# Mutating a minibinder against Bacillus 3-oxoacyl-ACP synthase

The target was 3-oxoacyl-ACP synthase from Bacillus.

Target sequence: MNNTNMPKGRGMVKWTPFAAMTEQFDGIREIIKEKNKVARPILTSEEIELIENMLLCSLLSEEEVLITYYEDGYLLTNYMTVTDIDPLNCSILCTDAFYNRITLKFMDVVDAK

Starting binder sequence: SEYERREREIFFLIQMGQRIAKLLRSGESTEKVKENALKGAKERGISEETVEKMYKIAKENPEVKRYDETYDLVKKVLQ

Predicted complex (target, then binder):
Amino acid sequence: MNNTNMPKGRGMVKWTPFAAMTEQFDGIREIIKEKNKVARPILTSEEIELIENMLLCSLLSEEEVLITYYEDGYLLTNYMTVTDIDPLNCSILCTDAFYNRITLKFMDVVDAK
Amino acid sequence: SEYERREREIFFLIQMGQRIAKLLRSGESTEKVKENALKGAKERGISEETVEKMYKIAKENPEVKRYDETYDLVKKVLQ
Repeated sequence: MNNTNMPKGRGMVKWTPFAAMTEQFDGIREIIKEKNKVARPILTSEEIELIENMLLCSLLSEEEVLITYYEDGYLLTNYMTVTDIDPLNCSILCTDAFYNRITLKFMDVVDAK
Repeated sequence: SEYERREREIFFLIQMGQRIAKLLRSGESTEKVKENALKGAKERGISEETVEKMYKIAKENPEVKRYDETYDLVKKVLQ
């Protein structure tokens, strides 16, 4: 069955036994697996709206969100906190867990959960 | 949730390992990343022991570049 980046991915909500923990590790491996270059994904308006809502939620709650973004032919995934949204440049400012600042163009964000 | 917390811990350690290995390959100091990792880990409920283990294993494996390879190191830290 599918990995942890399924569309319903608000994460698994409850404490689970070790067996479910092992399944979580397998799902994480699929997310981080090195992949060949791909074409830029084309998103539906519904997908874009969901991404926008999650990014805004991160900004307002100061909580990390799992962001997947397109960079130079590859999809990259990491937990980041959105610290600013710049509508004039269509970009977001993110901070990773090590306090590095990362600017992403909105068009490059392909998933946020 | 407990799943989200554990997932965040795993991604935290993967990212930590990636940054340390990259700095070592370029001949740069890893002290600032370690300081930031200890601070970030405290904020996320990750023990200093876990951070120190990850720091050590990442320094021992600077050639590891792929996220999935770093995840294999993380599993050793967390076992």

All structures and outcomes came from comparing computed models of the complex, and none was measured.

## 1. I14V

I14V was predicted to make the binder far less potent than the starting design. On helix 1, the binder's I14 had rested against target I32, and with valine the binder could not be placed reliably. Valine is only one carbon smaller, so the interface may have depended on isoleucine's extra reach. The starting design remained the current lead.

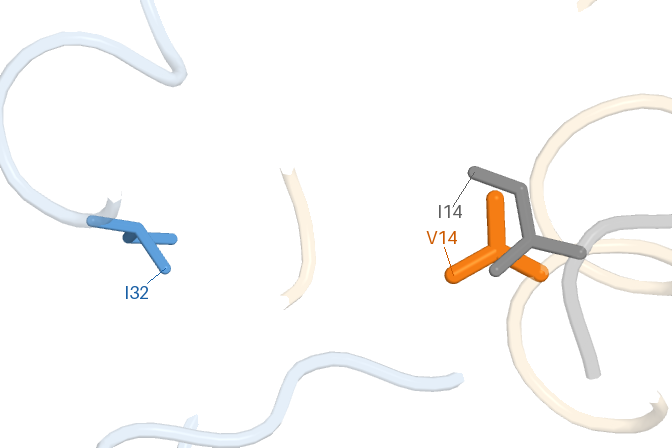
I14V beside target I32, with the old side chain in gray, the new one in orange and the target's residues in blue. In every panel, a dashed line is a polar contact in that particular model; the text follows the consensus of the predictions, so the two can differ.

## 2. E2P

The computed affinity conferred by E2P roughly equalled that of the current lead. Neither residue made a lasting target contact from this site at the beginning of helix 1, where proline probably disturbed the backbone little. Elsewhere, binder R19 gained a hydrogen bond to target N100, while binder R6 and Y67 lost packing. The mutation was not kept.

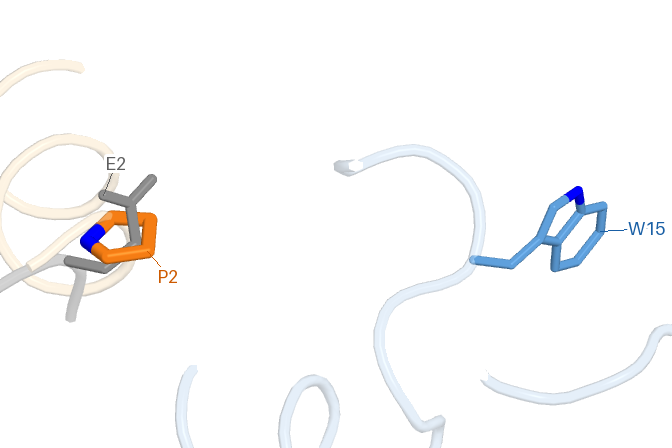
E2P, shown with target W15.

## 3. K39S

When K39S was introduced, the predicted verdict for binding was severe impairment. K39, on binder helix 2, had lain against target Y99, whereas the serine mutant gave no dependable bound arrangement. Lysine's long hydrocarbon stem can cover an aromatic ring, and serine was probably too short to do so. Lysine stayed.

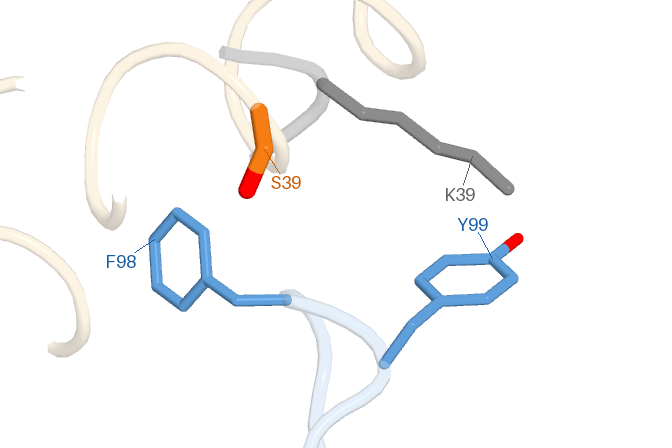
K39S beside target F98 and Y99.

## 4. Y71L

The Y71L mutant, modelled in complex with the target, appeared to be a far stronger binder than the current lead. On helix 4, binder Y71 had contacted target F25, I28, R29 and I32 and hydrogen-bonded to the F25 backbone. Leucine gave up that bond but still met F25, R29 and I32, and the backbone of binder D68 gained a hydrogen bond to target R29.

A smaller, nonpolar side chain may have fitted this largely hydrophobic helix face more comfortably. Y71L became the current lead.

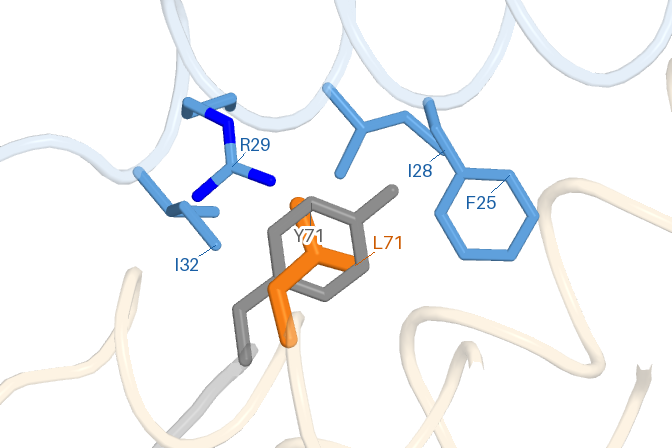
Y71L against target F25, I28, R29 and I32.

## 5. E43M

With E43M, predicted binding weakened sharply. E43, on binder helix 2, had hydrogen-bonded to target Y99, which methionine only grazed. The bond from the backbone of binder G40 to Y99 also disappeared. This suggested that the tyrosine needed polar partners here, a role methionine fills poorly. Glutamate was retained.

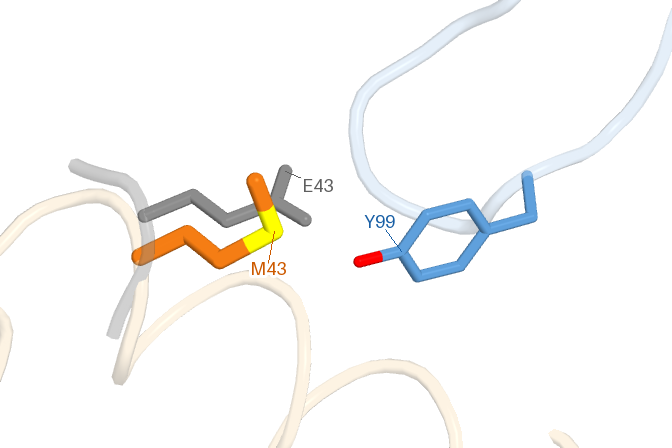
E43M beside target Y99.

## 6. N36F

N36F was expected to leave the binder about as potent as the current lead. On helix 2, binder N36 had touched target F98 and Y99 and hydrogen-bonded to the F98 backbone. Phenylalanine kept the packing without the bond, and binder K39 and G40 lost their contacts with Y99. Gains by binder F11 and Q15 around target N78 may have compensated. The mutation was set aside.

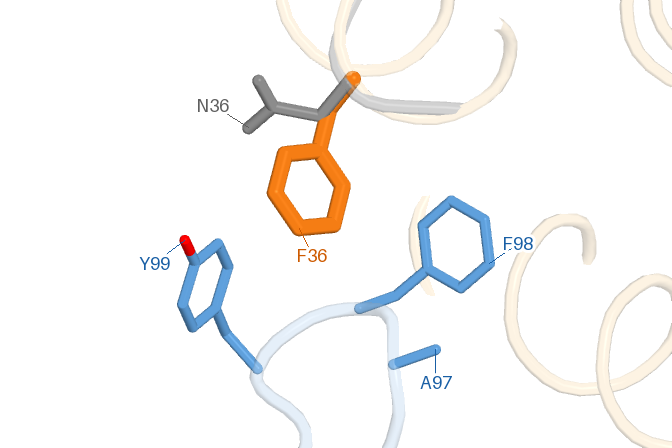
N36F near target A97, F98 and Y99, with the old binder superimposed on the new pose.

## 7. R44I

The modelled affinity conferred by R44I fell far below that of the current lead. From helix 2, binder R44 had formed a salt bridge with target E64 and leaned on target A97. Isoleucine held no consistent contact, presumably because it lacked both the charge and the length. New contacts elsewhere did not make up the difference, and arginine stayed.

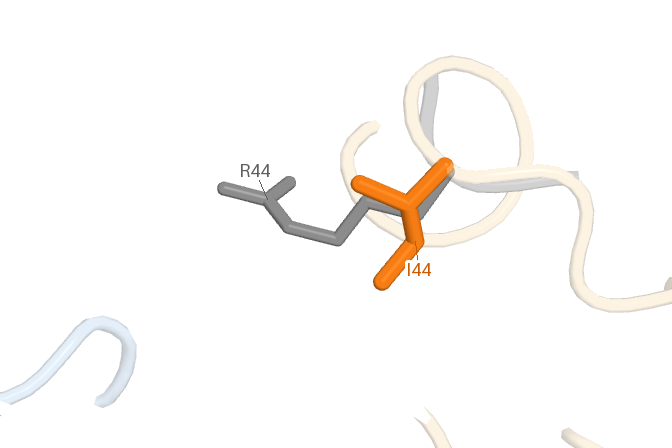
R44I, with the old binder superimposed on the new pose and no target residue near enough to draw.

## 8. R19Y

Once R19Y was introduced, the computed verdict for binding was improvement. R19, on binder helix 1, had formed a salt bridge with target D96 in the starting design, but in the current lead it only rested on target F98. Tyrosine packed against target D96, F98 and N100 and hydrogen-bonded to D96 and N100.

A ring tipped with a hydroxyl seemed well suited to this mixed aromatic and polar patch. R19Y/Y71L became the current lead.

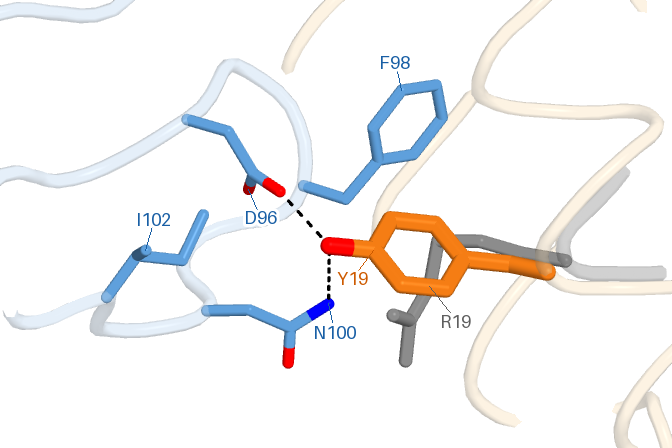
R19Y among target D96, F98, N100 and I102.

## 9. F12W

The F12W mutant, modelled with the target, looked like a much weaker binder. F12, on binder helix 1, had covered target A97 and F98, while tryptophan met only F98. Binder Y19 also lost its hold on target D96. The larger ring probably fitted this loop badly and unsettled its neighbours, and the mutation was dropped.

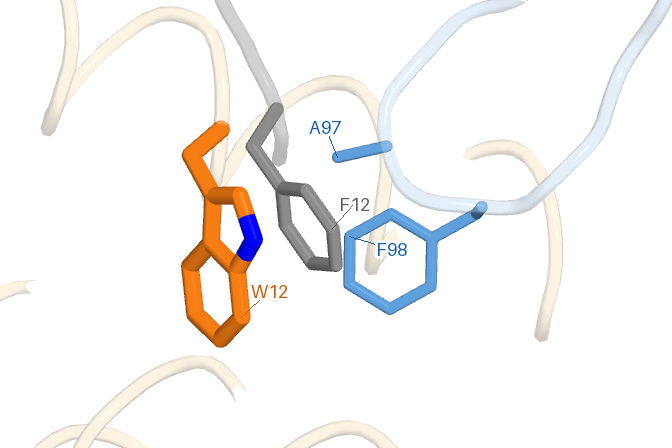
F12W beside target A97 and F98.

## 10. R6V

With R6V, predicted binding held roughly steady. On helix 1, binder R6 had both packed against and hydrogen-bonded to target Q24. Valine preserved only the packing, which implied that this hydrogen bond contributed little. The current lead was unchanged.

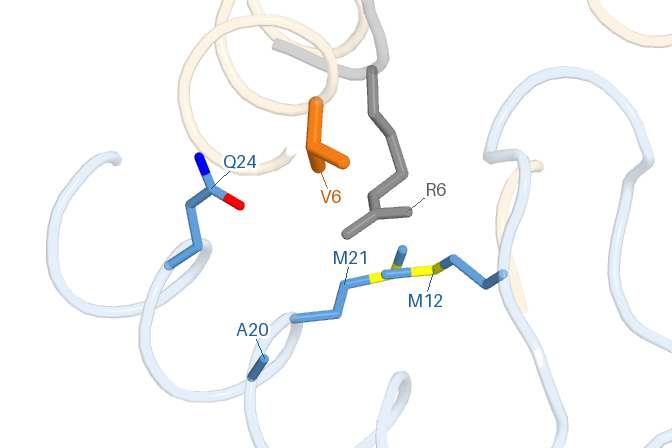
R6V near target M12, A20, M21 and Q24.

## 11. Y19S

Y19S was predicted to render the binder far less potent than the current lead. The binder's helix 1 tyrosine had engaged target D96, F98 and N100, and serine maintained none of these contacts. Both residues carry a hydroxyl, so the ring apparently mattered for packing and for bringing that group within reach. Tyrosine was kept.

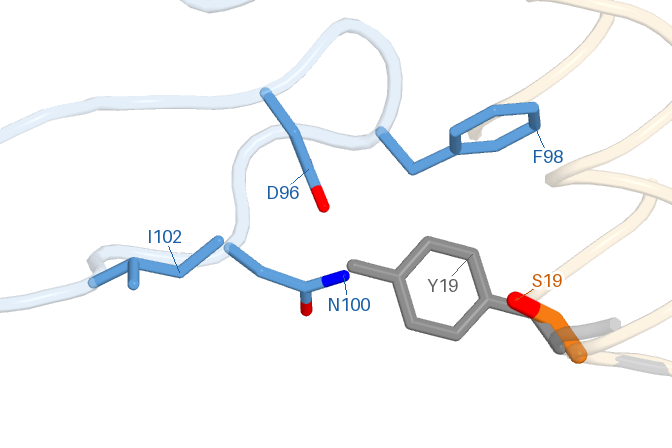
Y19S, shown with target D96, F98, N100 and I102.

## 12. R8N

The affinity computed for R8N trailed that of the current lead by a wide margin. R8, on binder helix 1, had made a salt bridge with target E64 and lain against target Y79. Asparagine hydrogen-bonded to E64 but lost Y79. A short, neutral amide seemed a poor substitute for a long, charged side chain, and arginine remained.

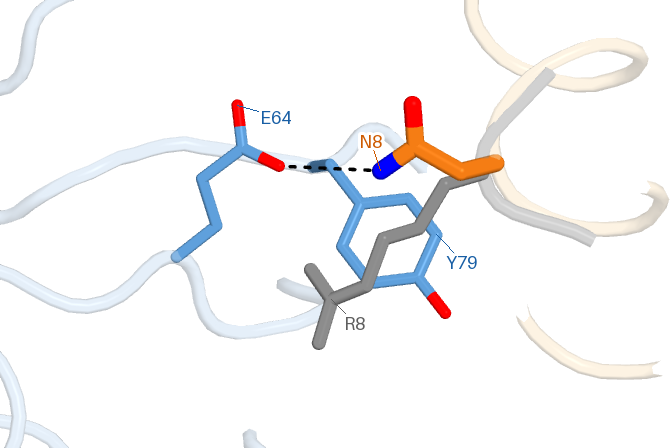
R8N beside target E64 and Y79.

## 13. A37P

When A37P was introduced, the forecast for binding was a large impairment. Proline touched target F98 just as the binder's alanine had, so that contact did not explain the result. Proline lacks the backbone hydrogen used in helical bonding and may have distorted helix 2, consistent with shifted contacts at binder R6, F11 and Q15. Alanine stayed.

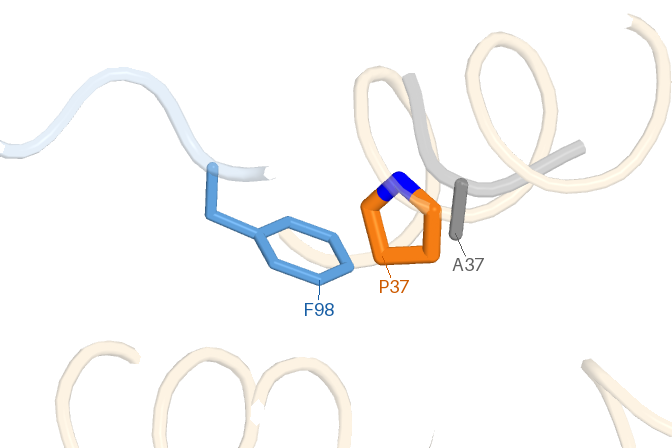
A37P beside target F98, with the old binder superimposed on the new pose.

## 14. E7D

The E7D mutant appeared to be a weaker binder in the modelled complex. On helix 1, binder E7 had packed against target Y79 and hydrogen-bonded to it. Aspartate bonded to target Q24 instead. Since the charge was unchanged, the shorter reach was the likely cause. The mutation was not carried forward.

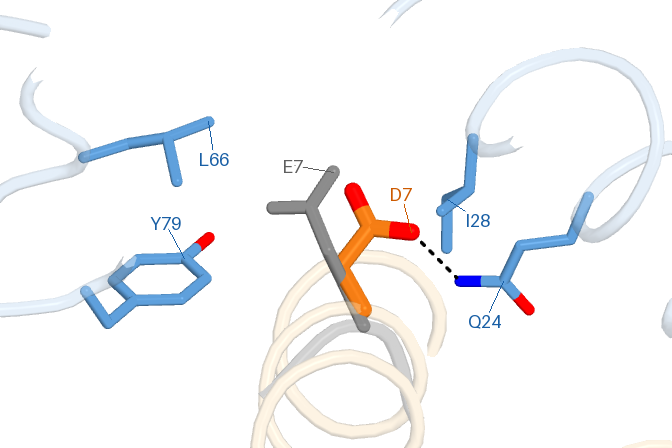
E7D among target Q24, I28, L66 and Y79.

## 15. Y67Q

With Y67Q, predicted binding improved. Y67, on binder helix 4, had contacted target I32, E34 and L76. Glutamine kept those contacts, added hydrogen bonds to target N78 and the backbone of target T77, and bonded to E34 through its own backbone. Binder R66 also settled against E34.

The flexible amide, both a donor and an acceptor, probably matched the polar groups along the target strand better than tyrosine had. R19Y/Y67Q/Y71L became the current lead.

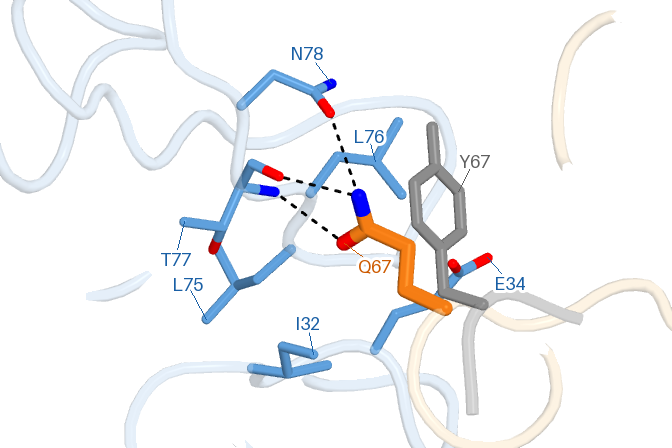
Y67Q among target I32, E34, L75, L76, T77 and N78.

## 16. I14Y

I14Y was expected to make the binder less potent than the current lead. By this stage, I14 on binder helix 1 only brushed target I32. Tyrosine made fuller contact, but binder F11, G40 and R66 lost interactions with target I31, Y99 and E34, respectively. Its bulk may have improved one contact at the expense of the wider fit. Isoleucine was retained.

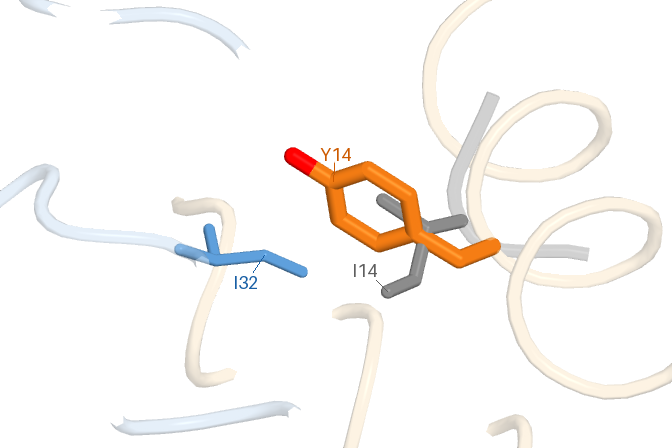
I14Y beside target I32.

## 17. A37I

The predicted affinity conferred by A37I about matched that of the current lead. From binder helix 2, isoleucine met target F98 as alanine had. Binder Q15 gained a hydrogen bond to the backbone of target Y79, while binder Y19 and N36 lost theirs to target D96 and F98. This tolerance of bulk suggested that proline's problem had been its backbone. The mutation was not kept.

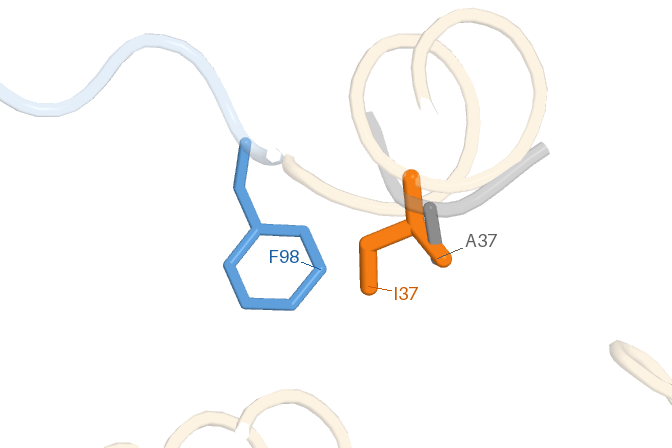
A37I beside target F98.

## The best design and what the target favored

The best design was R19Y/Y67Q/Y71L, which had a confidently modelled interface and was predicted to bind far better than the start.

Final binder sequence: SEYERREREIFFLIQMGQYIAKLLRSGESTEKVKENALKGAKERGISEETVEKMYKIAKENPEVKRQDETLDLVKKVLQ

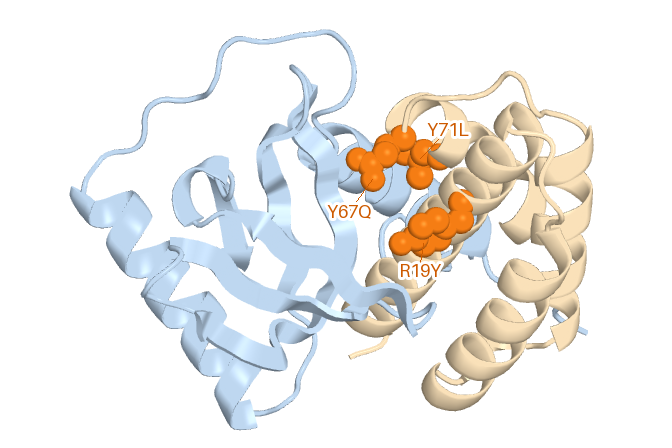
The final complex, with the target in pale blue, the binder in pale orange and the side chains that differ from the start as orange spheres.

Against the target helix bearing F25, I28 and I32, the predictions favored hydrophobic side chains of well-matched size. Leucine did much better than tyrosine at binder position 71, and isoleucine beat both valine and tyrosine at 14. Binder I10 and F11 also packed here but were never varied. Beside this helix, target T77 and N78 were better served by glutamine than by tyrosine at binder position 67.

Around target D96 to N100, the models favored aromatic packing combined with hydrogen bonds. On the binder, that meant phenylalanine at 12, tyrosine at 19, lysine's long stem at 39 and glutamate's acceptor group at 43. Near target E64 and Y79, they favored long, charged binder residues: arginine at 8 and 44, and glutamate at 7.

Binder positions 2, 6, 36 and 37 each tolerated a substitution without clear gain. The predictions argued against shortening the side chains that reached target E64, Y79, D96 and Y99, replacing binder E43 or R44 with nonpolar residues, enlarging binder positions 12 or 14, and placing proline within helix 2.